A leucine, a greasy side chain with arginines for neighbors, is the most distinctive residue of this site. It belongs to the target, a helix-turn-helix domain protein from Gimesia fumaroli, and the binder is an 85-residue minibinder.

Target sequence: MSTIQDFSDLKTVKEAAEEFGITTARVRQICIDNNIGSKRGRDRFLTPDDMDKLQEIRTQPKKPQNTFTVSEAAERLGVSDSRIRQLCLENGIGEIKGRDRFISDKGMEKLKSIPRKIGRPKKEI

Starting binder sequence: QNYSAEMEIFRAKNLVEFYVNFFGINLELQISGKFTEKSKELAKKFIQELKEIEKEAKSKDDLEDMAYEAMEDFEDEVEEEIAAQ

In silico complex, binder last:
Amino acid sequence: MSTIQDFSDLKTVKEAAEEFGITTARVRQICIDNNIGSKRGRDRFLTPDDMDKLQEIRTQPKKPQNTFTVSEAAERLGVSDSRIRQLCLENGIGEIKGRDRFISDKGMEKLKSIPRKIGRPKKEI
Amino acid sequence: QNYSAEMEIFRAKNLVEFYVNFFGINLELQISGKFTEKSKELAKKFIQELKEIEKEAKSKDDLEDMAYEAMEDFEDEVEEEIAAQ
């Protein structure tokens, strides 16, 4: 059985942002992406344990090791971001973590192997 | 070009993926289920909400904070709609 935490120790997203010296948006992004804190109406409240999780996560790279974002894949393959998204969806490539798709080295090799039937690049005259 | 709010919807088999770009803030949401007329209404409502956020935000940080909250609400509404199918 879980114990109910003393609410007097709670911090808001804004207070956490001030404490860690980062933006409110960054704190909210981390909390949403990692299911940290409790929503009460429009506010999100963080226990001391939530603050510890937030501190641990904020110091880690946002991007998983050895992956490419959609934008990075698009740049490397010379196609649009939208084309990468469609190919990834059609072929089960990459993994969505939080709000972004991350493509592994194997996923990049799959993308490179897909035939390009489009007659001209989007960058032509 | 006007970059207030853009949404792209991708479909393959029984998967639907939403991609939203709002002033460089991204949302990728993949759902197993059917894209219905209710789903379209929710997506239109969300895009309109983002446009209102653009008008109401006091700073870039405020705009991003409001956008993330709206994106979370949209995800919840779409997932609830699909679960009701």
């Amino acid at each position: 059985m879980s114990t109910i935490q003393d609410f007097s120790d709670l911090k808001t997203v804004k207070e956490a942002a001030e404490e860690f010296g980062i933006t409110t948006a960054r704190v909210r992004q981390i909390c949403i992406d990692n299911n940290i804190g409790s929503k009460r109406g429009r506010d999100r409240f963080l226990t001391p344990d939530d603050m510890d999780k937030l501190q641990e996560i904020r110091t880690q790279p946002k991007k998983p090791q050895n992956t490419f974002t959609v934008s990075e894949a698009a740049e490397r393959l010379g196609v649009s971001d939208s084309r990468i998204r469609q190919l990834c969806l059609e072929n089960g490539i990459g993994e969505i973590k939080g709000r972004d798709r991350f493509i592994s080295d194997k996923g990049m090799e799959k993308l490179k192997s897909i035939p390009r039937k489009i007659g001209r690049p989007k960058k032509e005259i | 070009q006007n970059y207030s709010a853009e949404m792209e919807i991708f479909r393959a088999k029984n998967l639907v993926e939403f991609y939203v770009n709002f002033f460089g803030i991204n949302l990728e949401l993949q759902i197993s289920g059917k894209f219905t007329e209710k789903s379209k209404e929710l997506a239109k409502k969300f895009i309109q909400e983002l446009k209102e956020i653009e008008k109401e935000a006091k700073s870039k940080d405020d705009l991003e904070d409001m956008a993330y909250e709206a994106m979370e609400d949209f995800e919840d509404e779409v997932e609830e709609e699909i679960a009701a199918q």

That leucine is the target's Leu89. The binder's strands lie against it and nearby Arg85, while the binder's second helix meets a basic patch containing the target's Arg28, Lys39 and Arg44. All structures here are computed, and the effect of each substitution is inferred from those models rather than measured. Substitutions are always in the binder, and each mutant is made from, and compared with, the best design so far.

## Mutant 1: larger side chains

Ala12 packs against the target's Leu89 and Glu90, Asp61 hydrogen-bonds to the backbone of target Thr24 and Ala25, and Glu72 forms salt bridges with target Lys39 and Arg44. What happens with Ala12 to Ile, Asp61 to Tyr and Glu72 to Trp?

Prediction: The mutant ranks worse, and the model cannot place it reliably. Added bulk or lost negative charge could be responsible.

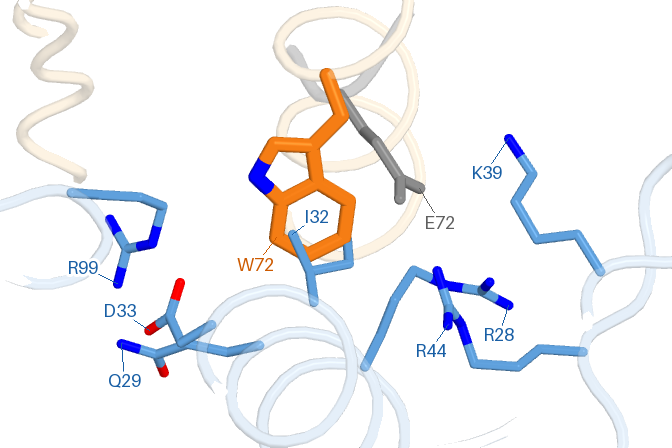
Glu72 to Trp, overlaid on the earlier pose near target Lys39 and Arg44, with the old side chain gray, the new one orange and target residues blue. In every panel, a dashed line is a polar contact in that particular model; the text counts only contacts that most of the models share.

## Mutant 2: around the target's Arg28

Tyr68 lies against the target's Ala25, Arg28 and Gln29. Glu69 only grazes target Arg28, Ile32 and Arg42, as Arg11 does Gln86 and Leu89. How do Arg11 to Glu, Tyr68 to Ala and Glu69 to Met fare?

Prediction: Predicted affinity rises, and all three are carried forward. Ala68 keeps contact with Arg28, Met69 packs against Arg28 and Arg42, and Glu11 makes a backbone hydrogen bond to Gln86. Binder Asp76 also gains a salt bridge to target Lys39. Methionine may suit the hydrocarbon stems of the arginines, though the credit cannot be divided.

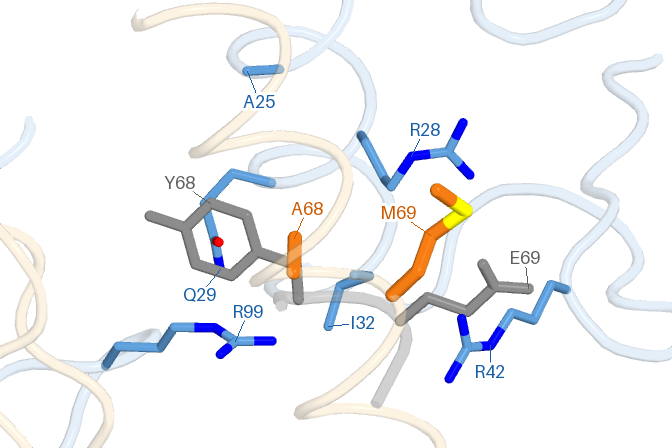
Tyr68 to Ala and Glu69 to Met beside target Ala25, Arg28 and Arg42.

## Mutant 3: charge on the second strand

Glu17 touches the target's Leu89 and forms a salt bridge with its Arg101. What does Glu17 to Arg do?

Prediction: Predicted affinity falls sharply, and no dependable pose emerges. A positive charge facing Arg101 probably turns attraction into repulsion.

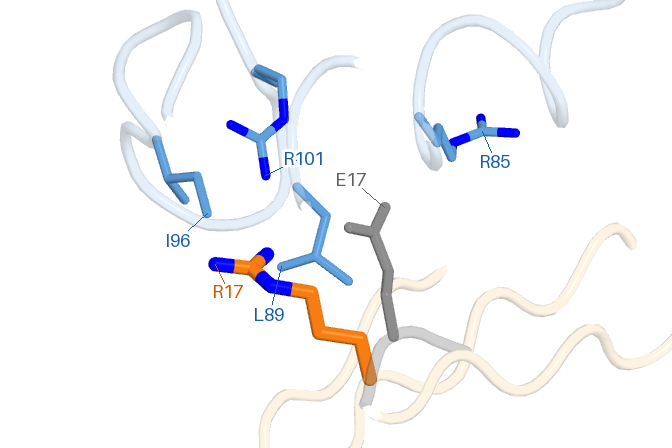
Glu17 to Arg near target Arg85, Leu89 and Arg101.

## Mutant 4: charges on both faces

Met7, in a loop, has no steady target contact. Glu17 pairs with the target's Arg101, and Glu72 with its Lys39 and Arg44. What follows from Met7 to Glu, Glu17 to Arg and Glu72 to Arg?

Prediction: The combination ranks far worse, with its position uncertain. Arg17 is already costly alone, so this says little about the other two.

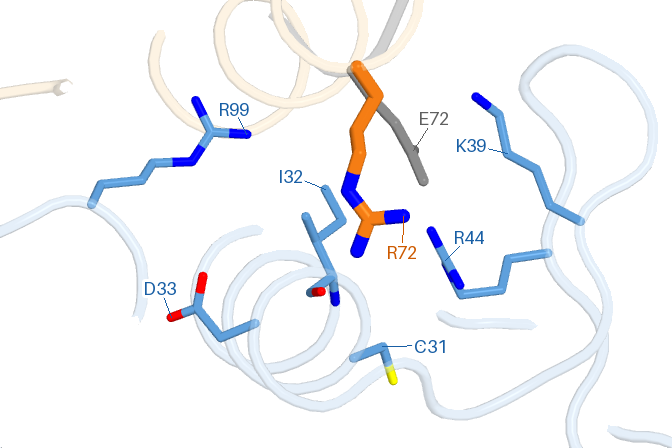
Glu72 to Arg, overlaid on the earlier pose near target Ile32, Lys39 and Arg44.

## Mutant 5: moving aromatic rings

Ile9 makes no lasting target contact, while Phe10 rests on the target's Ser82, Arg85 and Gln86. Asp65 touches target Thr24 and Ala25 and pairs with Arg28. What comes of Ile9 to Trp, Phe10 to Gln and Asp65 to Tyr?

Prediction: The set is computed to be strongly unfavorable, and the model finds no clear docking. Losing either Phe10's flat packing surface or Asp65's charge could explain it.

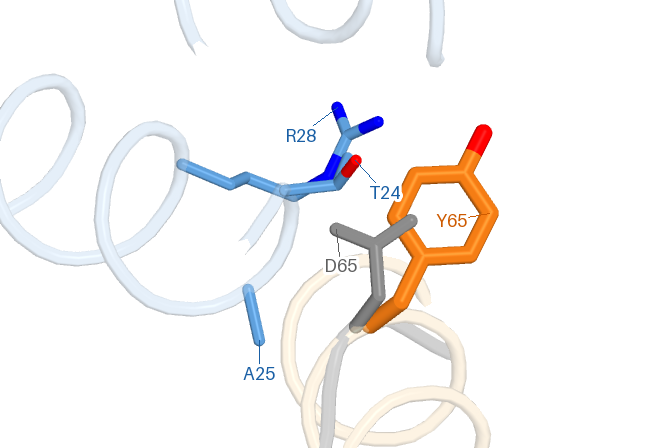
Asp65 to Tyr, overlaid on the earlier pose near target Thr24, Ala25 and Arg28.

## Mutant 6: acid to amide

Asp61 now packs against the target's Thr23, just ahead of a helix. How does Asp61 to Asn compare?

Prediction: It ranks far worse and has no trustworthy pose. Asparagine has nearly the same shape, which points to the charge. A carboxylate suits the exposed backbone NH groups at the start of a helix, here probably those of target Thr24 and Ala25.

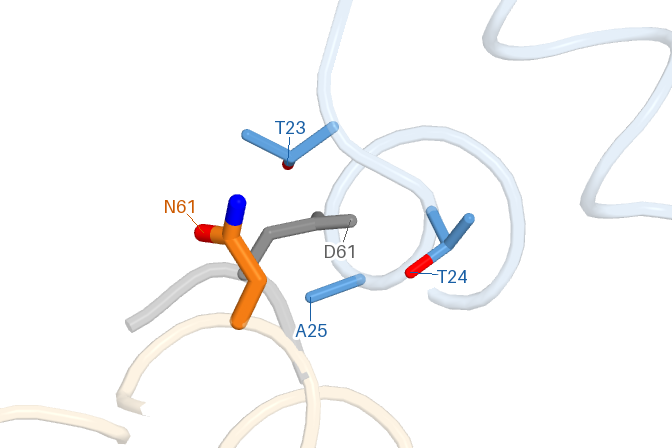
Asp61 to Asn beside target Thr23, Thr24 and Ala25.

## Mutant 7: three acidic positions

Glu28 pairs with the target's Arg85 and touches its Ile96. Glu49 pairs with target Arg42, and Asp73 with Lys39 and Arg42. What is the effect of Glu28 to Ser, Glu49 to Ala and Asp73 to Glu?

Prediction: Predicted affinity falls, and the binder's placement is unresolved. Serine and alanine give up both charge and reach, either of which may matter.

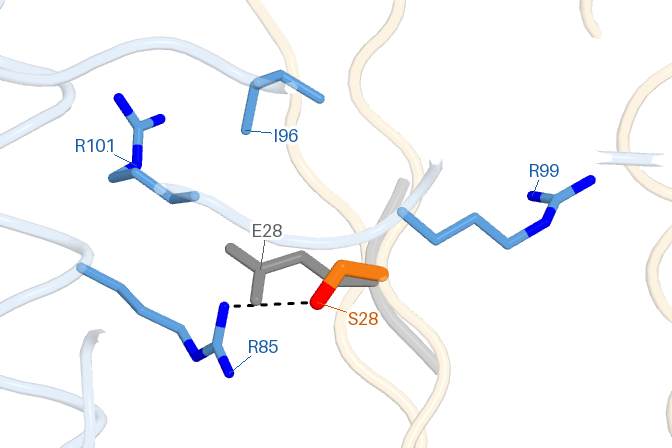
Glu28 to Ser near target Arg85, Ile96 and Arg99.

## Mutant 8: polar groups on the second helix

Ala68 and Met69 pack against the target's Arg28. Met69 also touches target Arg42, which pairs with Asp73. How does the interface respond to Ala68 to Glu, Met69 to Asp and Asp73 to Gln?

Prediction: This mutant ranks far worse, without a convincing pose. Nearby arginines do not guarantee that an acid will fit: positions 68 and 69 may need nonpolar packing, although the loss of Asp73 could also be responsible.

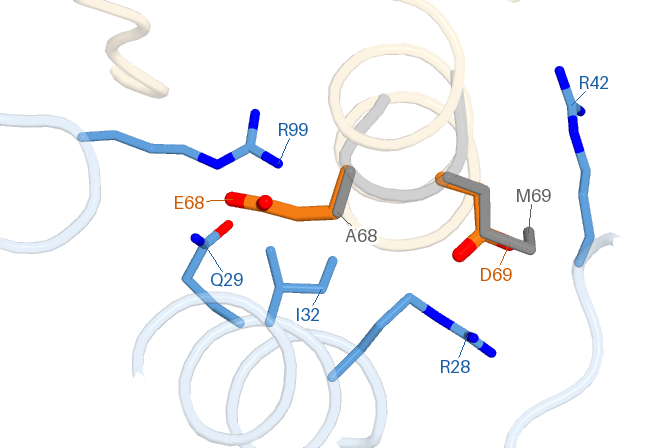
Ala68 to Glu and Met69 to Asp, overlaid on the earlier pose near target Arg28 and Arg42.

## Mutant 9: the first strand

Glu11 makes a backbone hydrogen bond to the target's Gln86. What about Glu11 to Met?

Prediction: The substitution is computed to be unfavorable. The hydrogen bond survives, while distant binder Asp61 loses contact with target Thr23. The local contacts do not explain the result, though negative charge may help near so basic a surface.

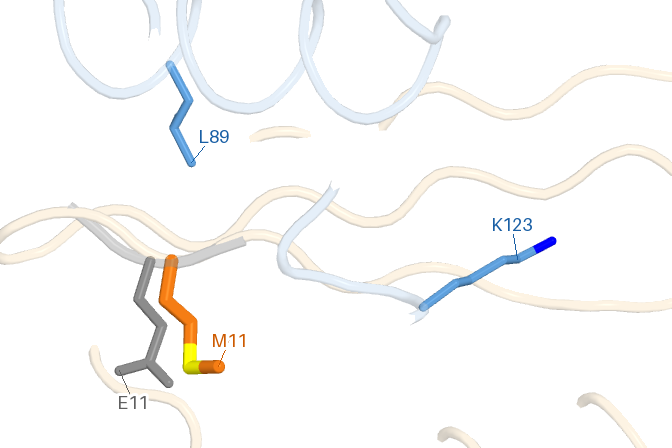
Glu11 to Met near target Leu89 and Lys123.

## Mutant 10: the third strand

Glu28 forms a salt bridge with the target's Arg85 and packs against its Ile96. Where does Glu28 to Phe rank?

Prediction: It ranks better and becomes the best design so far. Phe28 gives up the salt bridge and packs against target Ile96 and Arg99. Elsewhere, binder Glu64 gains contact with Ala25, while Leu27 loses Arg99 and Gln30 loses Leu89. Covering Ile96 with a broad nonpolar ring seems worth more than the charge pair, and serine could offer neither.

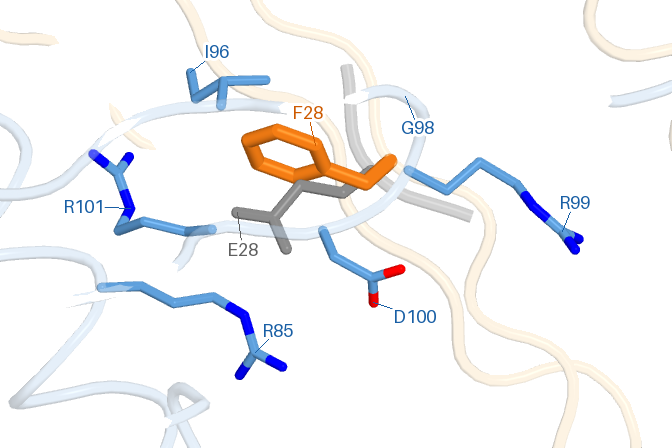
Glu28 to Phe among target Arg85, Ile96 and Arg99.

## Mutant 11: related side chains

Tyr19 packs against and hydrogen-bonds to the target's Arg85. Asp61 touches target Thr23, and Asp65 pairs with Arg28. What results from Tyr19 to Phe, Asp61 to Asn and Asp65 to Glu?

Prediction: Predicted affinity drops steeply, leaving no well-defined complex. Asn61 does similar harm alone, so the other two cannot be judged.

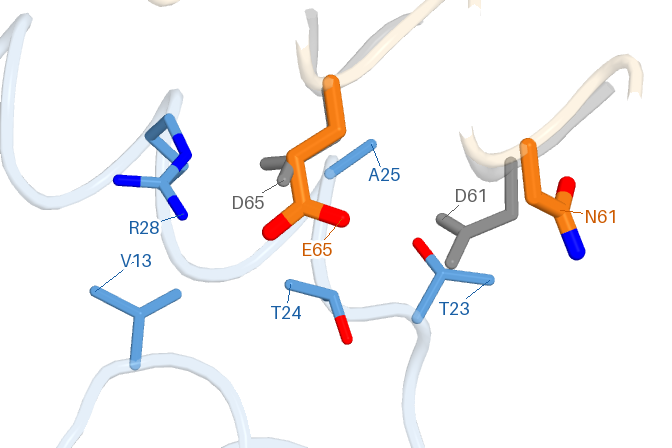
Asp61 to Asn and Asp65 to Glu, overlaid on the earlier pose near target Thr23, Thr24 and Arg28.

## Mutant 12: keeping the charges

Tyr19 hydrogen-bonds to the target's Arg85, Lys40 has no steady partner, and Asp76 pairs with target Lys39. How do Tyr19 to Phe, Lys40 to Arg and Asp76 to Glu perform?

Prediction: Together they rank far worse, and the docking is uncertain. Though every charge is preserved, the missing tyrosine hydroxyl or the longer acid may upset a precise fit.

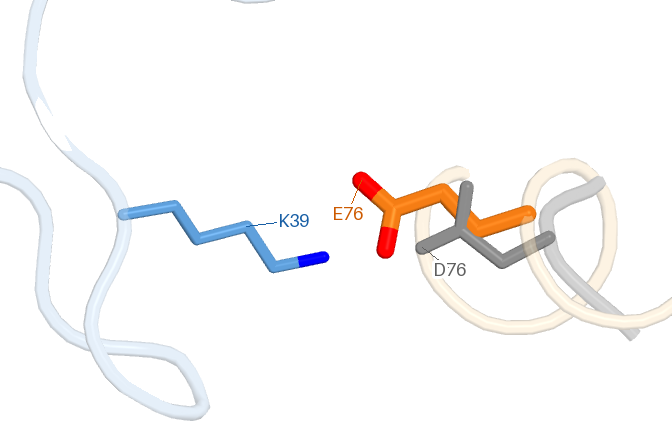
Asp76 to Glu, overlaid on the earlier pose beside target Lys39.

## Mutant 13: around the target's Lys39

Lys13, in a loop, makes no consistent contact. Glu72 and Asp76 both pair with the target's Lys39, and Glu72 also meets its Ile32 and Arg44. What happens with Lys13 to His, Glu72 to Leu and Asp76 to Trp?

Prediction: They are computed to be highly unfavorable, with no reliable binding mode. Leucine might suit Ile32, but neither it nor tryptophan can balance Lys39's charge, which is a likely cost.

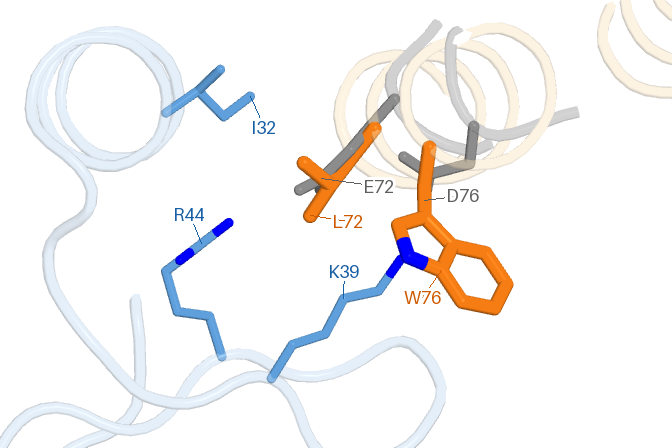
Glu72 to Leu and Asp76 to Trp near target Ile32, Lys39 and Arg44.

## Mutant 14: trading acid and amide

Asn26 hydrogen-bonds to the target's Asp100, Leu27 brushes its Arg99, and Glu72 bridges its Lys39 and Arg44. What do Asn26 to Asp, Leu27 to Met and Glu72 to Asn bring?

Prediction: Predicted affinity falls a long way, and the model settles on no clear arrangement. Asp26 may repel Asp100, and neutral Asn72 cannot form salt bridges.

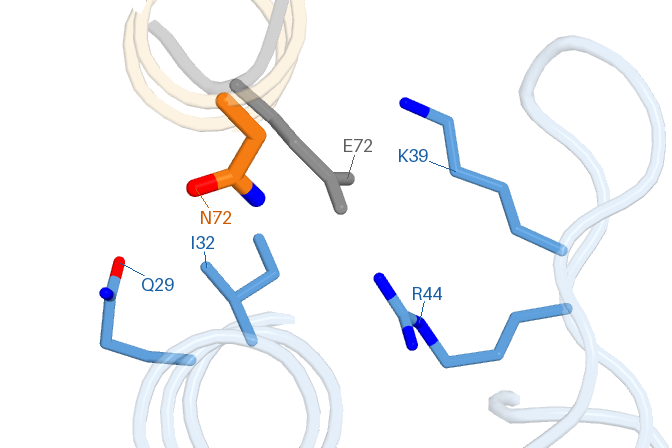
Glu72 to Asn, overlaid on the earlier pose near target Ile32, Lys39 and Arg44.

## Mutant 15: around the target's Ala25

Glu11 now only skims the target's Gln86 and Leu89. Glu64 packs against target Ala25, and Ala68 against Arg28. How does the design fare with Glu11 to Asp, Glu64 to Gln and Ala68 to Leu?

Prediction: The mutant ranks better, so all three are kept. Leu68 reaches Ala25, Arg28 and Gln29, while Asp11 and Gln64 scarcely touch the target. Binder Glu17 gains a salt bridge to Arg85, Gln30 returns to Leu89, and Asp61 hydrogen-bonds to Thr24's backbone. Leucine's fuller packing is a plausible cause, though it is not tested alone.

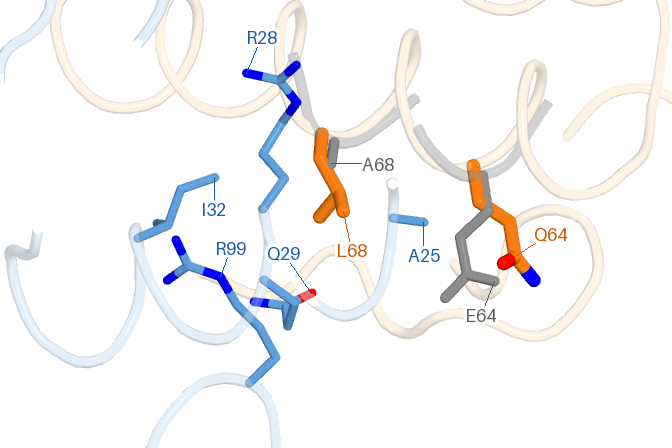
Ala68 to Leu and Glu64 to Gln near target Ala25, Arg28 and Gln29.

## Mutant 16: three aromatic substitutions

Tyr19 rests on the target's Arg85, Asn26 hydrogen-bonds to its Asp100, and Leu68 covers its Ala25, Arg28 and Gln29. What follows from Tyr19 to Phe, Asn26 to Tyr and Leu68 to Tyr?

Prediction: The result ranks far worse and cannot be positioned with confidence. Tyrosine may be too bulky at 26 or 68. Phe19 is also suspect, since every mutant carrying it ranks poorly, though always alongside other substitutions.

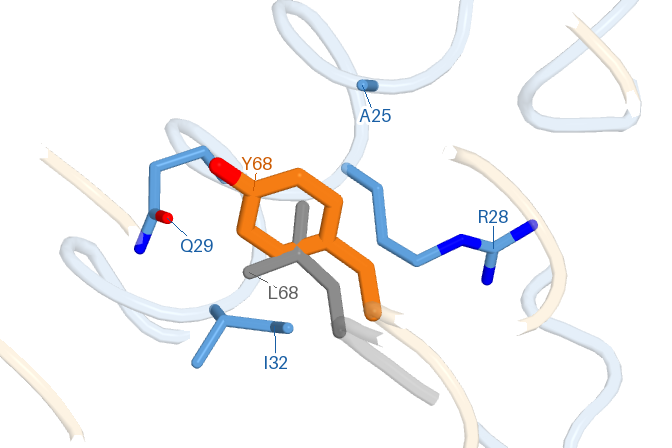
Leu68 to Tyr, overlaid on the earlier pose near target Ala25, Arg28 and Gln29.

## Mutant 17: relocating glutamate

Tyr19 packs against the target's Arg85, while Glu49 and Glu75 pair with its Arg42 and Arg99, respectively. What is the outcome of Tyr19 to Glu, Glu49 to Gln and Glu75 to Val?

Prediction: Predicted affinity falls sharply. Glu19 forms a salt bridge with Arg85, but binder Glu17 loses its own to that arginine, and Gln49 and Val75 make no steady contact. Binder Asn26 and Gln30 also let go, while Phe28, Leu68 and Asp73 gain contacts. The new bridge seems merely to replace an existing one as others disappear.

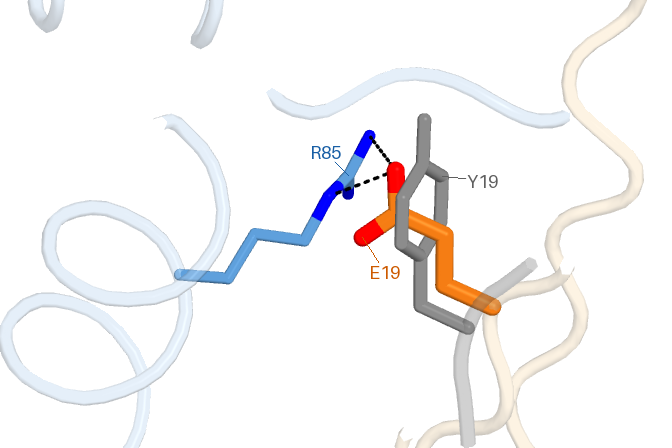
Tyr19 to Glu beside target Arg85.

## Mutant 18: three packing positions

Phe10 lies on the target's Ser82, Arg85 and Gln86, Leu15 on its Leu89, and Met69 on its Arg28 and Arg42. How do Phe10 to Asp, Leu15 to Met and Met69 to Thr compare?

Prediction: They are computed to be very unfavorable, and no firm pose is found. Shorter, polar side chains at 10 and 69 probably sacrifice packing.

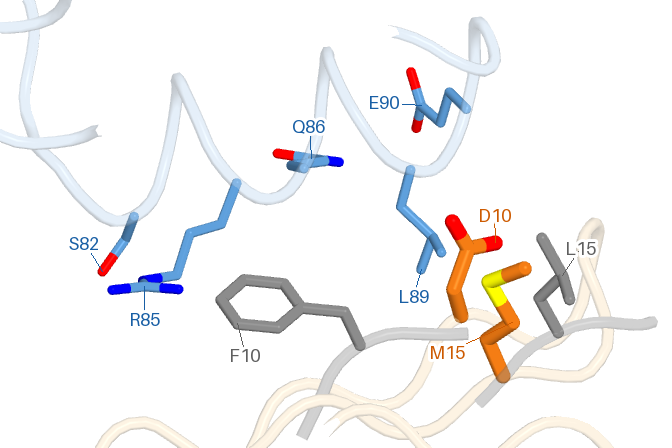
Phe10 to Asp and Leu15 to Met, overlaid on the earlier pose near target Arg85, Gln86 and Leu89.

## What this target favors

Mutant 15 is the best design overall. It ranks far better than the start and has a confidently predicted interface, carrying Arg11 to Asp, Glu28 to Phe, Glu64 to Gln, Tyr68 to Leu and Glu69 to Met.

Final binder sequence: QNYSAEMEIFDAKNLVEFYVNFFGINLFLQISGKFTEKSKELAKKFIQELKEIEKEAKSKDDLQDMALMAMEDFEDEVEEEIAAQ

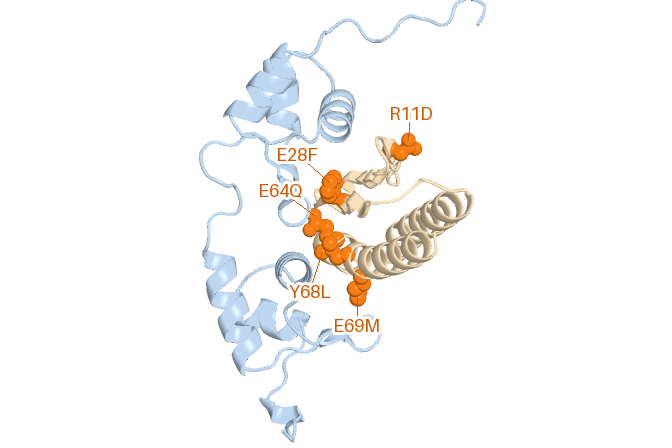
The final complex, with the target pale blue, the binder pale orange and side chains that differ from the start as orange spheres.

On the binder's strands, the predictions favor nonpolar packing with well-placed polar partners. Phe10 and Tyr19 lie on the target's Arg85, Ala12 and Leu15 on its Leu89, and Phe28 on its Ile96 and Arg99. Glu17 pairs with target Arg85 and Arg101, and Asn26 hydrogen-bonds to Asp100.

On the binder's helices, they favor Asp61 at the start of the target's Thr24 helix, and flexible nonpolar side chains, Leu68 and Met69, against its Arg28. Acids meet the surrounding positive charges: binder Asp65 with target Arg28, Glu72 with Lys39 and Arg44, Asp76 with Lys39, Glu49 and Asp73 with Arg42, and Glu75 with Arg99.

Single substitutions give the firmest support, for acids at binder positions 17 and 61, a ring at 28 and glutamate over methionine at 11. The rest comes from modelled contacts and combined substitutions. The predictions argue against facing the target's arginines with positive charge, neutralizing Asp61 or Glu72, and trading packing side chains for short polar ones.